Single replacements in a nanobody against a Flavobacterium DUF4296 protein

The target was a DUF4296 domain-containing protein from Flavobacterium.

Target sequence: MKKIFAFVVLFFAFTMNSFAQQEEVREEIALLAKSDAKEITEYLELGDTELSDFYRLFYYKHDELSKSTNEERKAVISKSVKASIEASITPDKLKKLNTNPKLFKKLTH

Starting nanobody, numbered sequentially along the chain: QVQLVESGGGLVQAGGSLRLSCAASGSTSSIITMGWYRQAPGKQRELVAAIFYNGVIEYADSVKGRFTLSRDNAKNTVYLQMNSLKPEDTAVYYCNVYDLRDYWGQGTQVTVSS

Co-folded model of the target and the binder:
Amino acid sequence: MKKIFAFVVLFFAFTMNSFAQQEEVREEIALLAKSDAKEITEYLELGDTELSDFYRLFYYKHDELSKSTNEERKAVISKSVKASIEASITPDKLKKLNTNPKLFKKLTH
Amino acid sequence: QVQLVESGGGLVQAGGSLRLSCAASGSTSSIITMGWYRQAPGKQRELVAAIFYNGVIEYADSVKGRFTLSRDNAKNTVYLQMNSLKPEDTAVYYCNVYDLRDYWGQGTQVTVSS
């Protein structure tokens, strides 16, 4: 009886600790995505609609990179994010972004 | 929550064609990507094709030019047209939706005989 109760209590404690770790990872991804989205929208002088769209794109990037253990998969993620950035901004904004390759690399990796 | 219903797949001779379908239901208004992954025996699951919310489509290099991904927004459905199939395309094909996490279909077997 007491051994079964102690096992159940340890199981619940483990489950709650796992939930806290998942929440911490999701919070970190959200912060990274917000930072990337703020950086591109401020640099290119974009508005709130673009900020929201870029937050979703960069959340995808950071989440997928955090789960990836394969360099080929990481390259596909980076290529897909780059293509989405290029499709989401006007040609003059893309030209401006291309003059800052350090930033562009940071946003795609 | 997103639920996925896959259809299509089957056995086809090399050079043949198949069309896969995946309909998404539930909370679909914020979907970031929809598409297809595949997993061959002894290999890791790999991207085949995905469409982003902004309409950008990405293909794996190995299928580019042979496979076409399309989306019917009214039905929240993506289609994978697979042409010029090769034995190396043999795999379980999984529908995937990403909306802050991955949602997966049950998978459908595609077998390409030589």

All structures and outcomes below came from a structural model, so they are plausible predictions that no experiment has checked.

Step 1. The first replacement was T to W at position 33, in the nanobody's CDR1, and the modelled interface deteriorated severely. T33 had only grazed the target's Y60, yet with tryptophan there the nanobody could no longer be placed reliably on the target. A light contact need not mean spare room, and the indole was probably too bulky for the space. The starting nanobody remained the parent sequence.

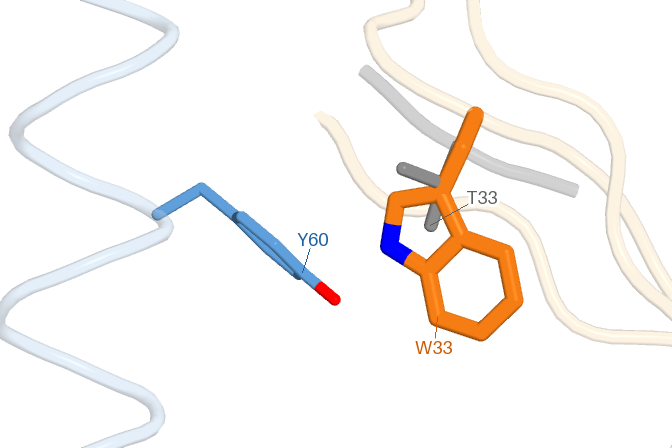
T to W at position 33 beside target Y60, with the old side chain in gray, the new one in orange and the target in blue. Only one of the repeated predictions is pictured each time, with dashes for its possible hydrogen bonds; a bond that most other predictions lack is treated as absent in the text.

Step 2. Y to R at position 98, in CDR3, was expected to reduce affinity and was not kept. The tyrosine had rested against target Y60 and D63 and hydrogen-bonded to D63. Arginine lay against target Y60 and E64 and formed salt bridges with D63 and E64, but it also came near the positive K67, while the binder's D102 now sat close to the negative D63. Those repulsions, together with the loss of the ring, may have outweighed the new ion pairs.

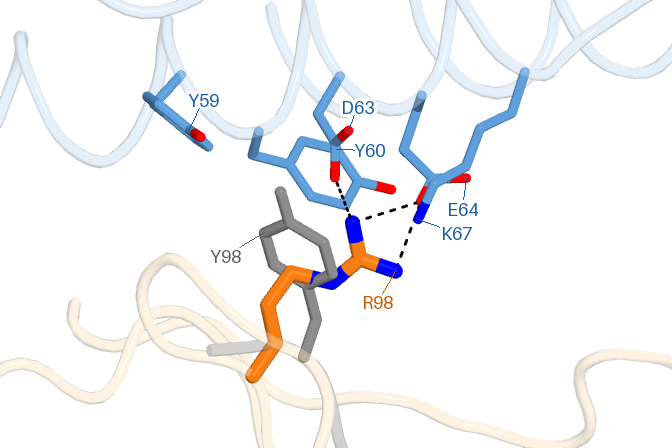
Y to R at position 98, with target Y59, Y60, D63, E64 and K67.

Step 3. In CDR2, E to Q at position 58 left predicted affinity essentially unchanged. Glutamate had leaned on target S80, whereas glutamine hydrogen-bonded to that serine and touched V76. The negative charge therefore seemed dispensable, but removing it brought no advantage, and E58 stayed.

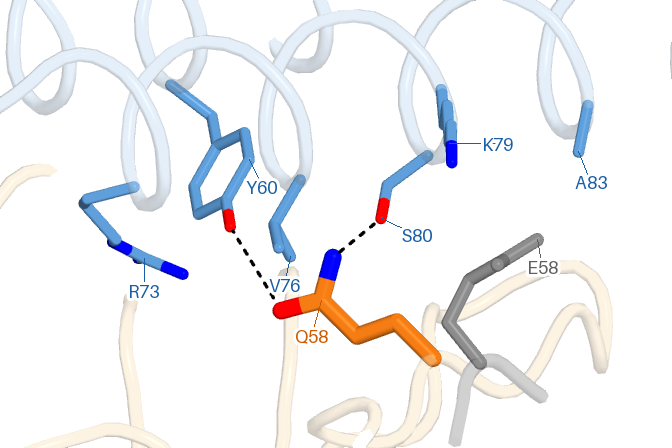
E to Q at position 58, with target residues including V76, K79 and S80.

Step 4. Y to F at position 53, also in CDR2, made no appreciable difference to the modelled interface. Both rings lay against the target's D53, and phenylalanine reached its R56 as well. The hydroxyl apparently contributed little in this setting, and the parent sequence kept its tyrosine.

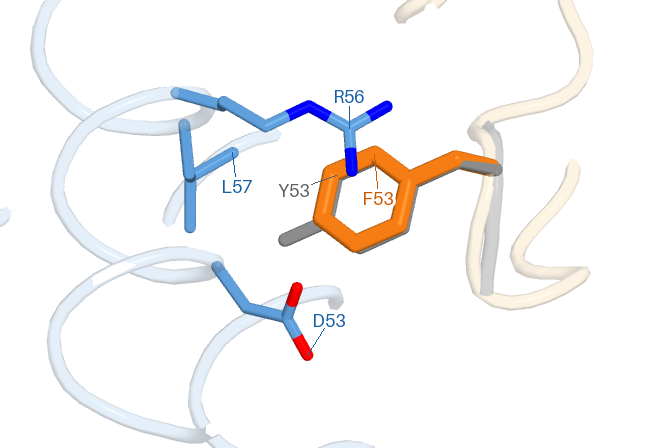
Y to F at position 53, near target D53, R56 and L57.

Step 5. With F to S at position 52, next door in CDR2, the modelled interface deteriorated sharply. The phenyl ring had fitted against target L57, Y60 and S80, bridging helical residues far apart in sequence. The serine variant had no dependable binding mode and was discarded. A small polar side chain presumably could not stand in for so much nonpolar surface.

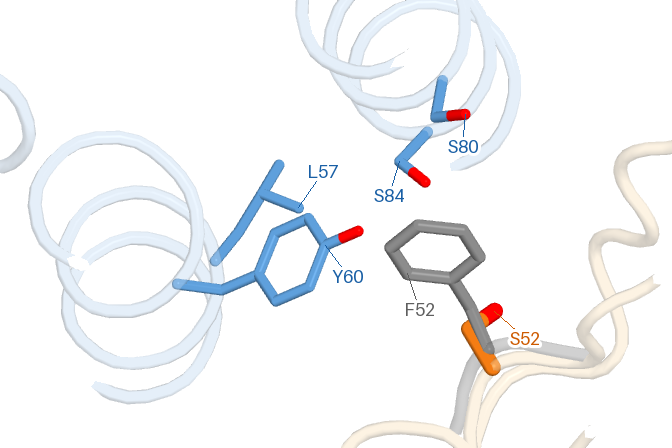
F to S at position 52, overlaid on the parent's pose, with target L57, Y60, S80 and S84.

Step 6. Y to L at position 98 was expected to reduce affinity greatly. Tyrosine had supplied packing against target Y60 and D63 and a hydrogen bond to the aspartate, and with leucine no convincing complex emerged. Hydrophobicity alone seemed insufficient, since leucine lacks the reach and polar tip that tyrosine and arginine can both offer D63. Y98 was retained.

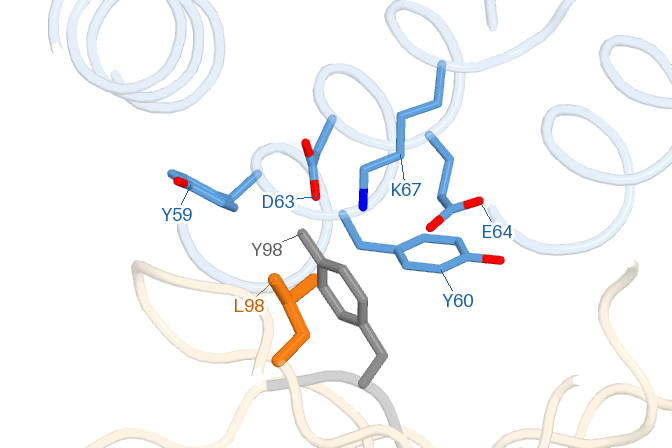
Y to L at position 98, among target Y59, Y60, D63, E64 and K67.

Step 7. Back in CDR1, I to N at position 32 caused a large deterioration of the modelled interface and was dropped. Isoleucine had lain against target R56, while the asparagine variant's position on the target was too uncertain to interpret. Arginine has a hydrocarbon stem beneath its charged tip, and a polar amide may have been a poor partner for that kind of surface.

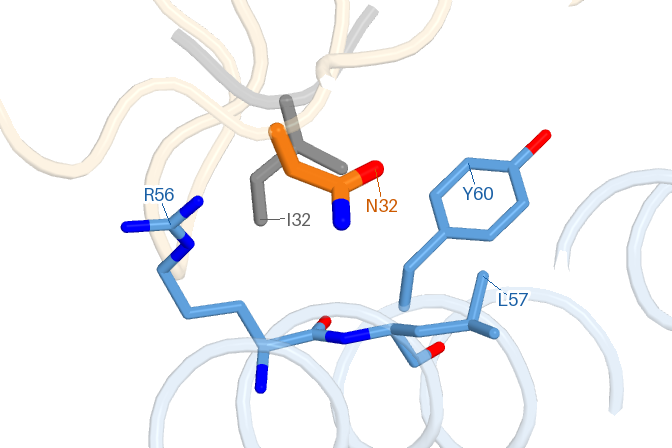
I to N at position 32, with target R56, L57 and Y60.

Step 8. V to T at position 56, in CDR2, lowered predicted affinity. Both side chains touched target A83, so the contacts did not explain the loss. Threonine has nearly the shape of valine with a hydroxyl in place of a methyl, and that group may have been costly to shield from water beside an alanine. The parent sequence was unchanged.

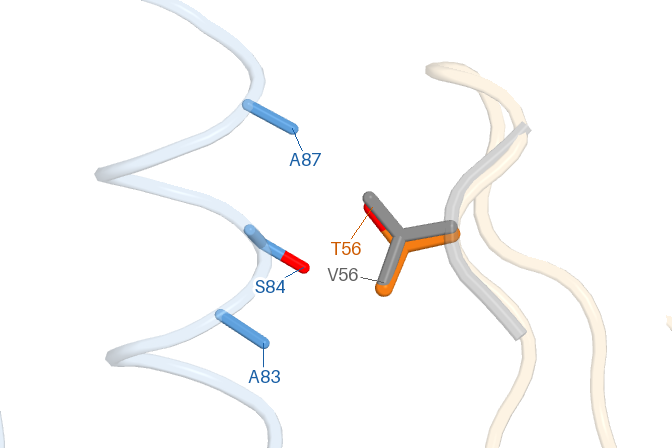
V to T at position 56, facing target A83, S84 and A87.

Step 9. The modelled interface deteriorated with V to A at position 56. Alanine touched target S84 instead of A83, and elsewhere the binder's I32 and T33 settled against target Y60 and its L47 against target V76. These additions did not make up for the replacement, and V56 stayed. Taken with the threonine result, this suggested that the site needed both the bulk and the nonpolar character of valine.

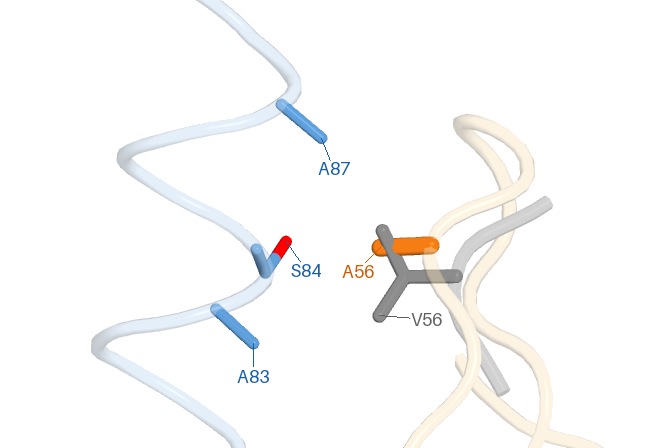
V to A at position 56, facing target A83, S84 and A87.

Step 10. S to G at position 30, in CDR1, was neutral for predicted affinity and was not carried forward. This residue hydrogen-bonded to target R56 through its backbone, and glycine did the same. A main-chain bond can survive the loss of a side chain, which probably accounted for the tolerance.

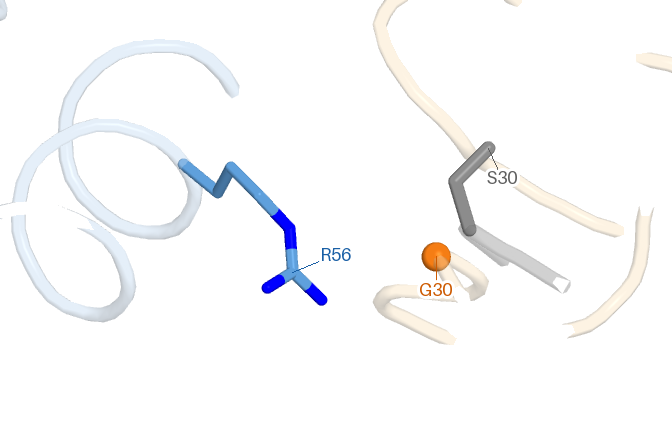
S to G at position 30, next to target R56.

Step 11. I to V at position 32 was expected to enhance affinity. Although one carbon smaller, valine kept the contact with target R56 and also met Y60, and the binder's T33 now rested against Y60 too. Trimming the side chain while keeping it nonpolar may have let CDR1 sit closer to the helix. This variant became the parent sequence.

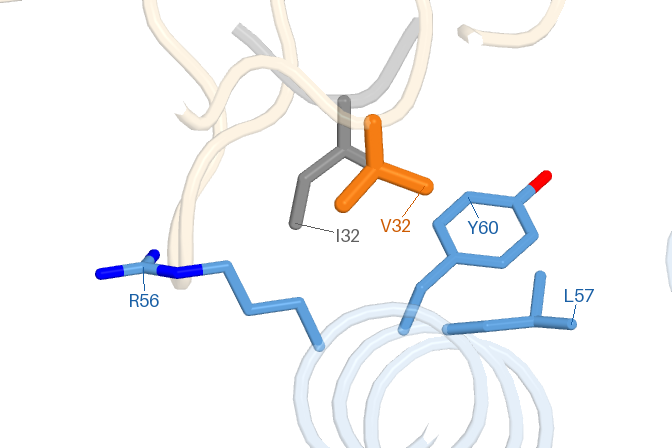
I to V at position 32, with target R56, L57 and Y60.

Step 12. On the V32 background, Y to V at position 98 made the modelled interface deteriorate drastically. The tyrosine had still been packed against target Y60 and D63 and bonded to the latter, whereas valine yielded no trustworthy arrangement of the two proteins. As with leucine, a shorter aliphatic group probably could replace neither the ring nor its hydroxyl. The replacement was rejected.

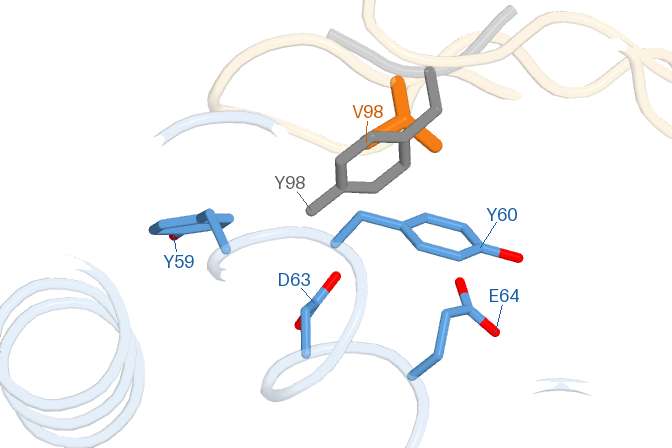
Y to V at position 98, with target Y59, Y60, D63 and E64.

Step 13. With N to V at position 54, in CDR2, the modelled interface improved. Asparagine had touched target S84 and A87 and hydrogen-bonded to S88 and the backbone of S84. Valine gave up those bonds and nestled against S84, A87 and S88. An amide must shed water to bond at an interface, so its net contribution can be small, and nonpolar packing plausibly suited this patch of small side chains better. V54 joined V32 in the parent sequence.

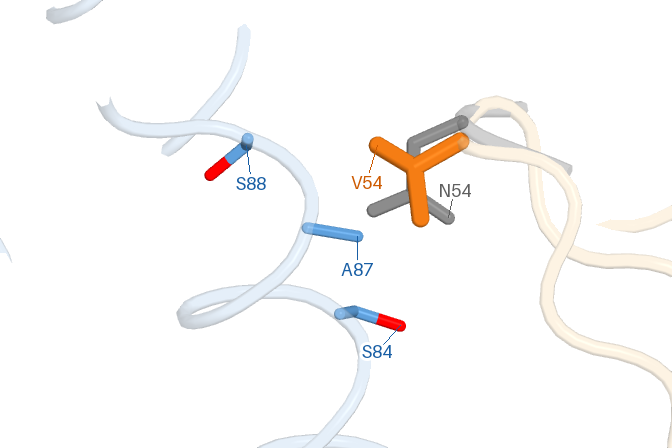
N to V at position 54, beside target S84, A87 and S88.

Step 14. L to K at position 100, in CDR3, was expected to reduce affinity steeply. Leucine had lain against target R56 and Y59, with its backbone hydrogen-bonded to R26. The lysine variant could not be positioned with any certainty and was set aside. It likely suffered from trading a branched hydrophobic group for a positive charge near those target arginines.

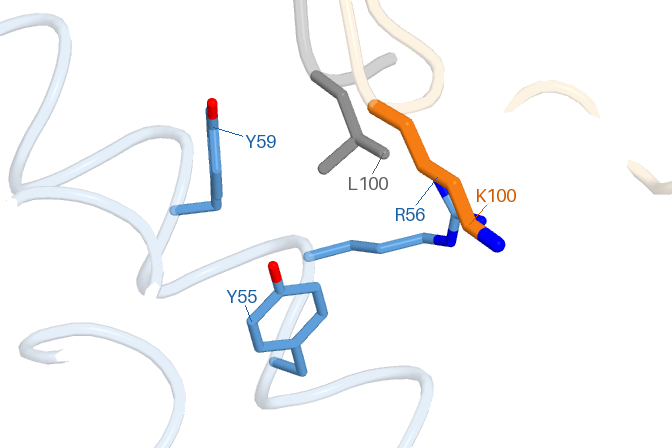
L to K at position 100, overlaid on the parent's pose, with target Y55, R56 and Y59.

Step 15. Y to R at position 98, now alongside V32 and V54, lowered predicted affinity once more. Arginine kept the contact with target Y60 and exchanged tyrosine's hydrogen bond for salt bridges with D63 and E64, but again approached K67, and the binder's D102 again neared target D63. The binder's L100 picked up target Y55, while its V32 lost Y60. Charge seemed a poor bargain on this mixed acidic and basic patch in either background, and Y98 remained.

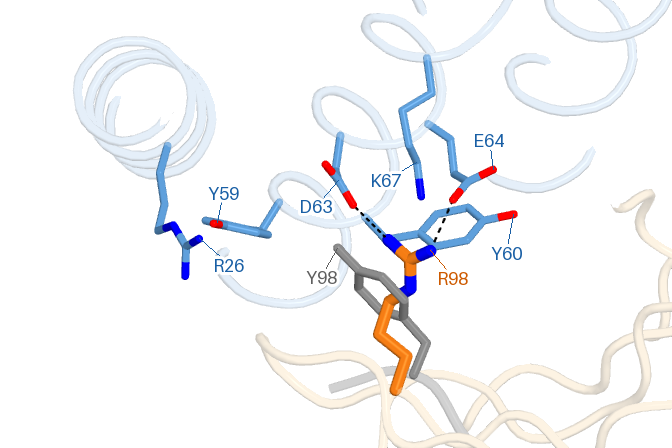
Y to R at position 98, with target R26, Y59, Y60, D63, E64 and K67.

Step 16. The modelled interface deteriorated after V to F at position 32. Phenylalanine touched target R56, L57 and Y60, just as valine did in the current parent sequence, so the differences lay around it. The binder's S30, T33 and F52 lost their packing against target R56, Y60 and L57, respectively, and its framework K64 came near the like-charged target K79. The larger ring may have propped its neighbours away from the helix, and it was not kept.

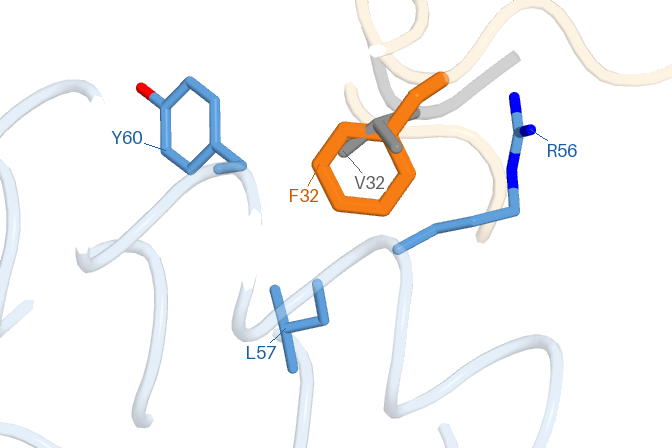
V to F at position 32, with target R56, L57 and Y60.

Step 17. V to I at position 32, which restored the starting residue, was expected to reduce affinity. Isoleucine held on to target R56 and Y60 but not L57, and the binder's V54 parted from target S88. This agreed with step 11 and supported the idea that a compact nonpolar side chain seated the loops best. V32 stayed in the parent sequence.

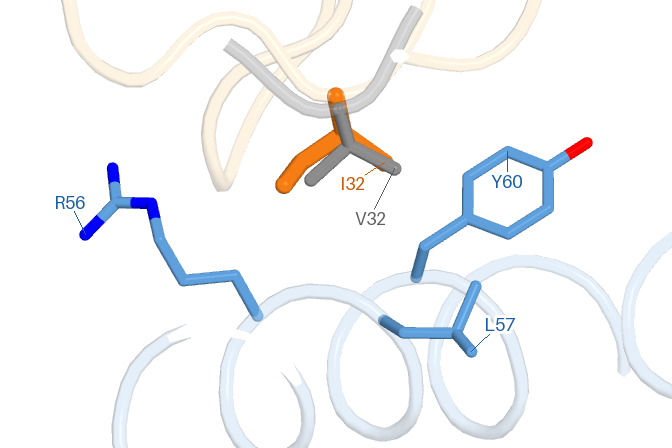
V to I at position 32, with target R56, L57 and Y60.

Step 18. Predicted affinity held about level with E to V at position 58. In this parent sequence glutamate touched target V76 and hydrogen-bonded to S80, while valine simply rested on S80. Acidic, amide and nonpolar side chains had all performed similarly here, suggesting a permissive position. E58 was left in place.

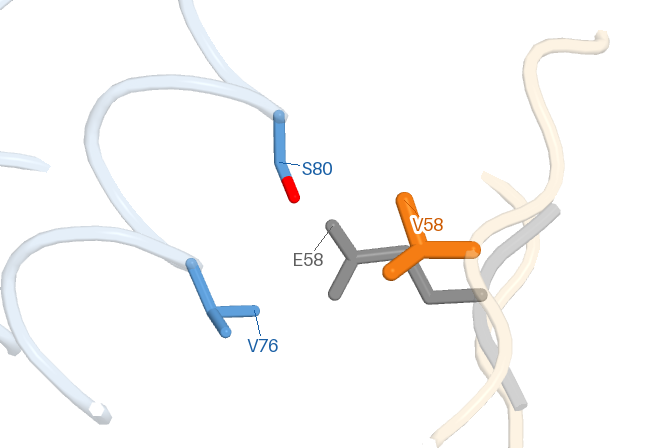
E to V at position 58, near target V76 and S80.

Step 19. L to F at position 100 was expected to enhance affinity. Phenylalanine preserved the backbone hydrogen bond to target R26 and the packing against R56 and Y59, and extended to Y55. Elsewhere, the binder's I31 gained a backbone hydrogen bond to target R56 and its Y53 met the same arginine, although S30 no longer packed against R56, nor V54 against target S88. A broad, uncharged ring probably suited this surface of tyrosines and arginine, and the replacement was adopted.

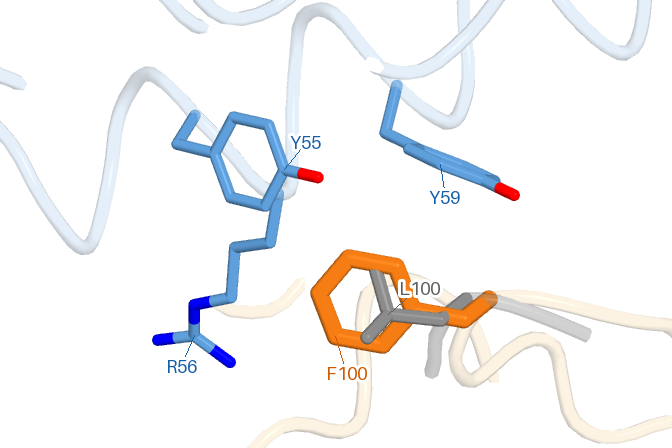
L to F at position 100, with target Y55, R56 and Y59.

The best design overall combined I to V at position 32, N to V at position 54 and L to F at position 100. Its modelled interface was greatly improved over that of the starting nanobody and was predicted with confidence.

Final sequence: QVQLVESGGGLVQAGGSLRLSCAASGSTSSIVTMGWYRQAPGKQRELVAAIFYVGVIEYADSVKGRFTLSRDNAKNTVYLQMNSLKPEDTAVYYCNVYDFRDYWGQGTQVTVSS

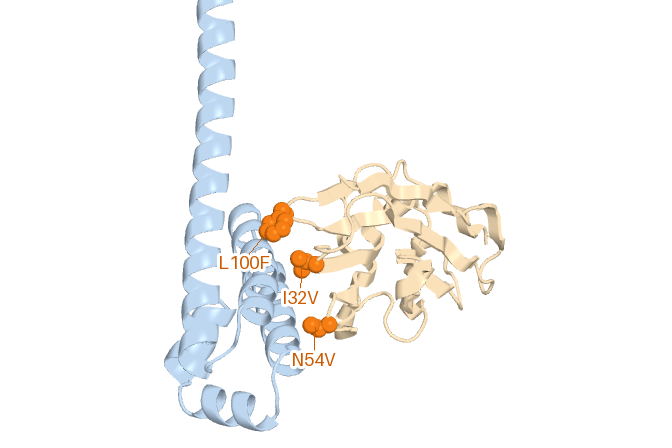
The whole final complex, with the target in pale blue, the nanobody in pale orange and the side chains that differ from the start as orange spheres.

Against this target, the predictions favored aromatic and compact nonpolar side chains laid along its helices. The binder's F52 covered target L57, Y60 and S80, its Y98 paired a ring against target Y60 with a hydrogen bond to D63, and its F100 spread over target Y55, R56 and Y59. Valine was the best residue tried at binder position 32, against target R56 and Y60, and at positions 54 and 56, over the small target residues A83, S84 and A87. Binder positions 30 and 58 tolerated the replacements tried, and position 53 accepted either tyrosine or phenylalanine.

The predictions disfavored large rings at binder positions 32 and 33, polar side chains at 32, 52 and 56, and shrinking V56 or making Y98 aliphatic. They also disfavored positive charge at 98 and 100, near the target's own basic residues. On this surface, a close nonpolar or aromatic fit was a better guide to predicted affinity than the presence of extra salt bridges or hydrogen bonds.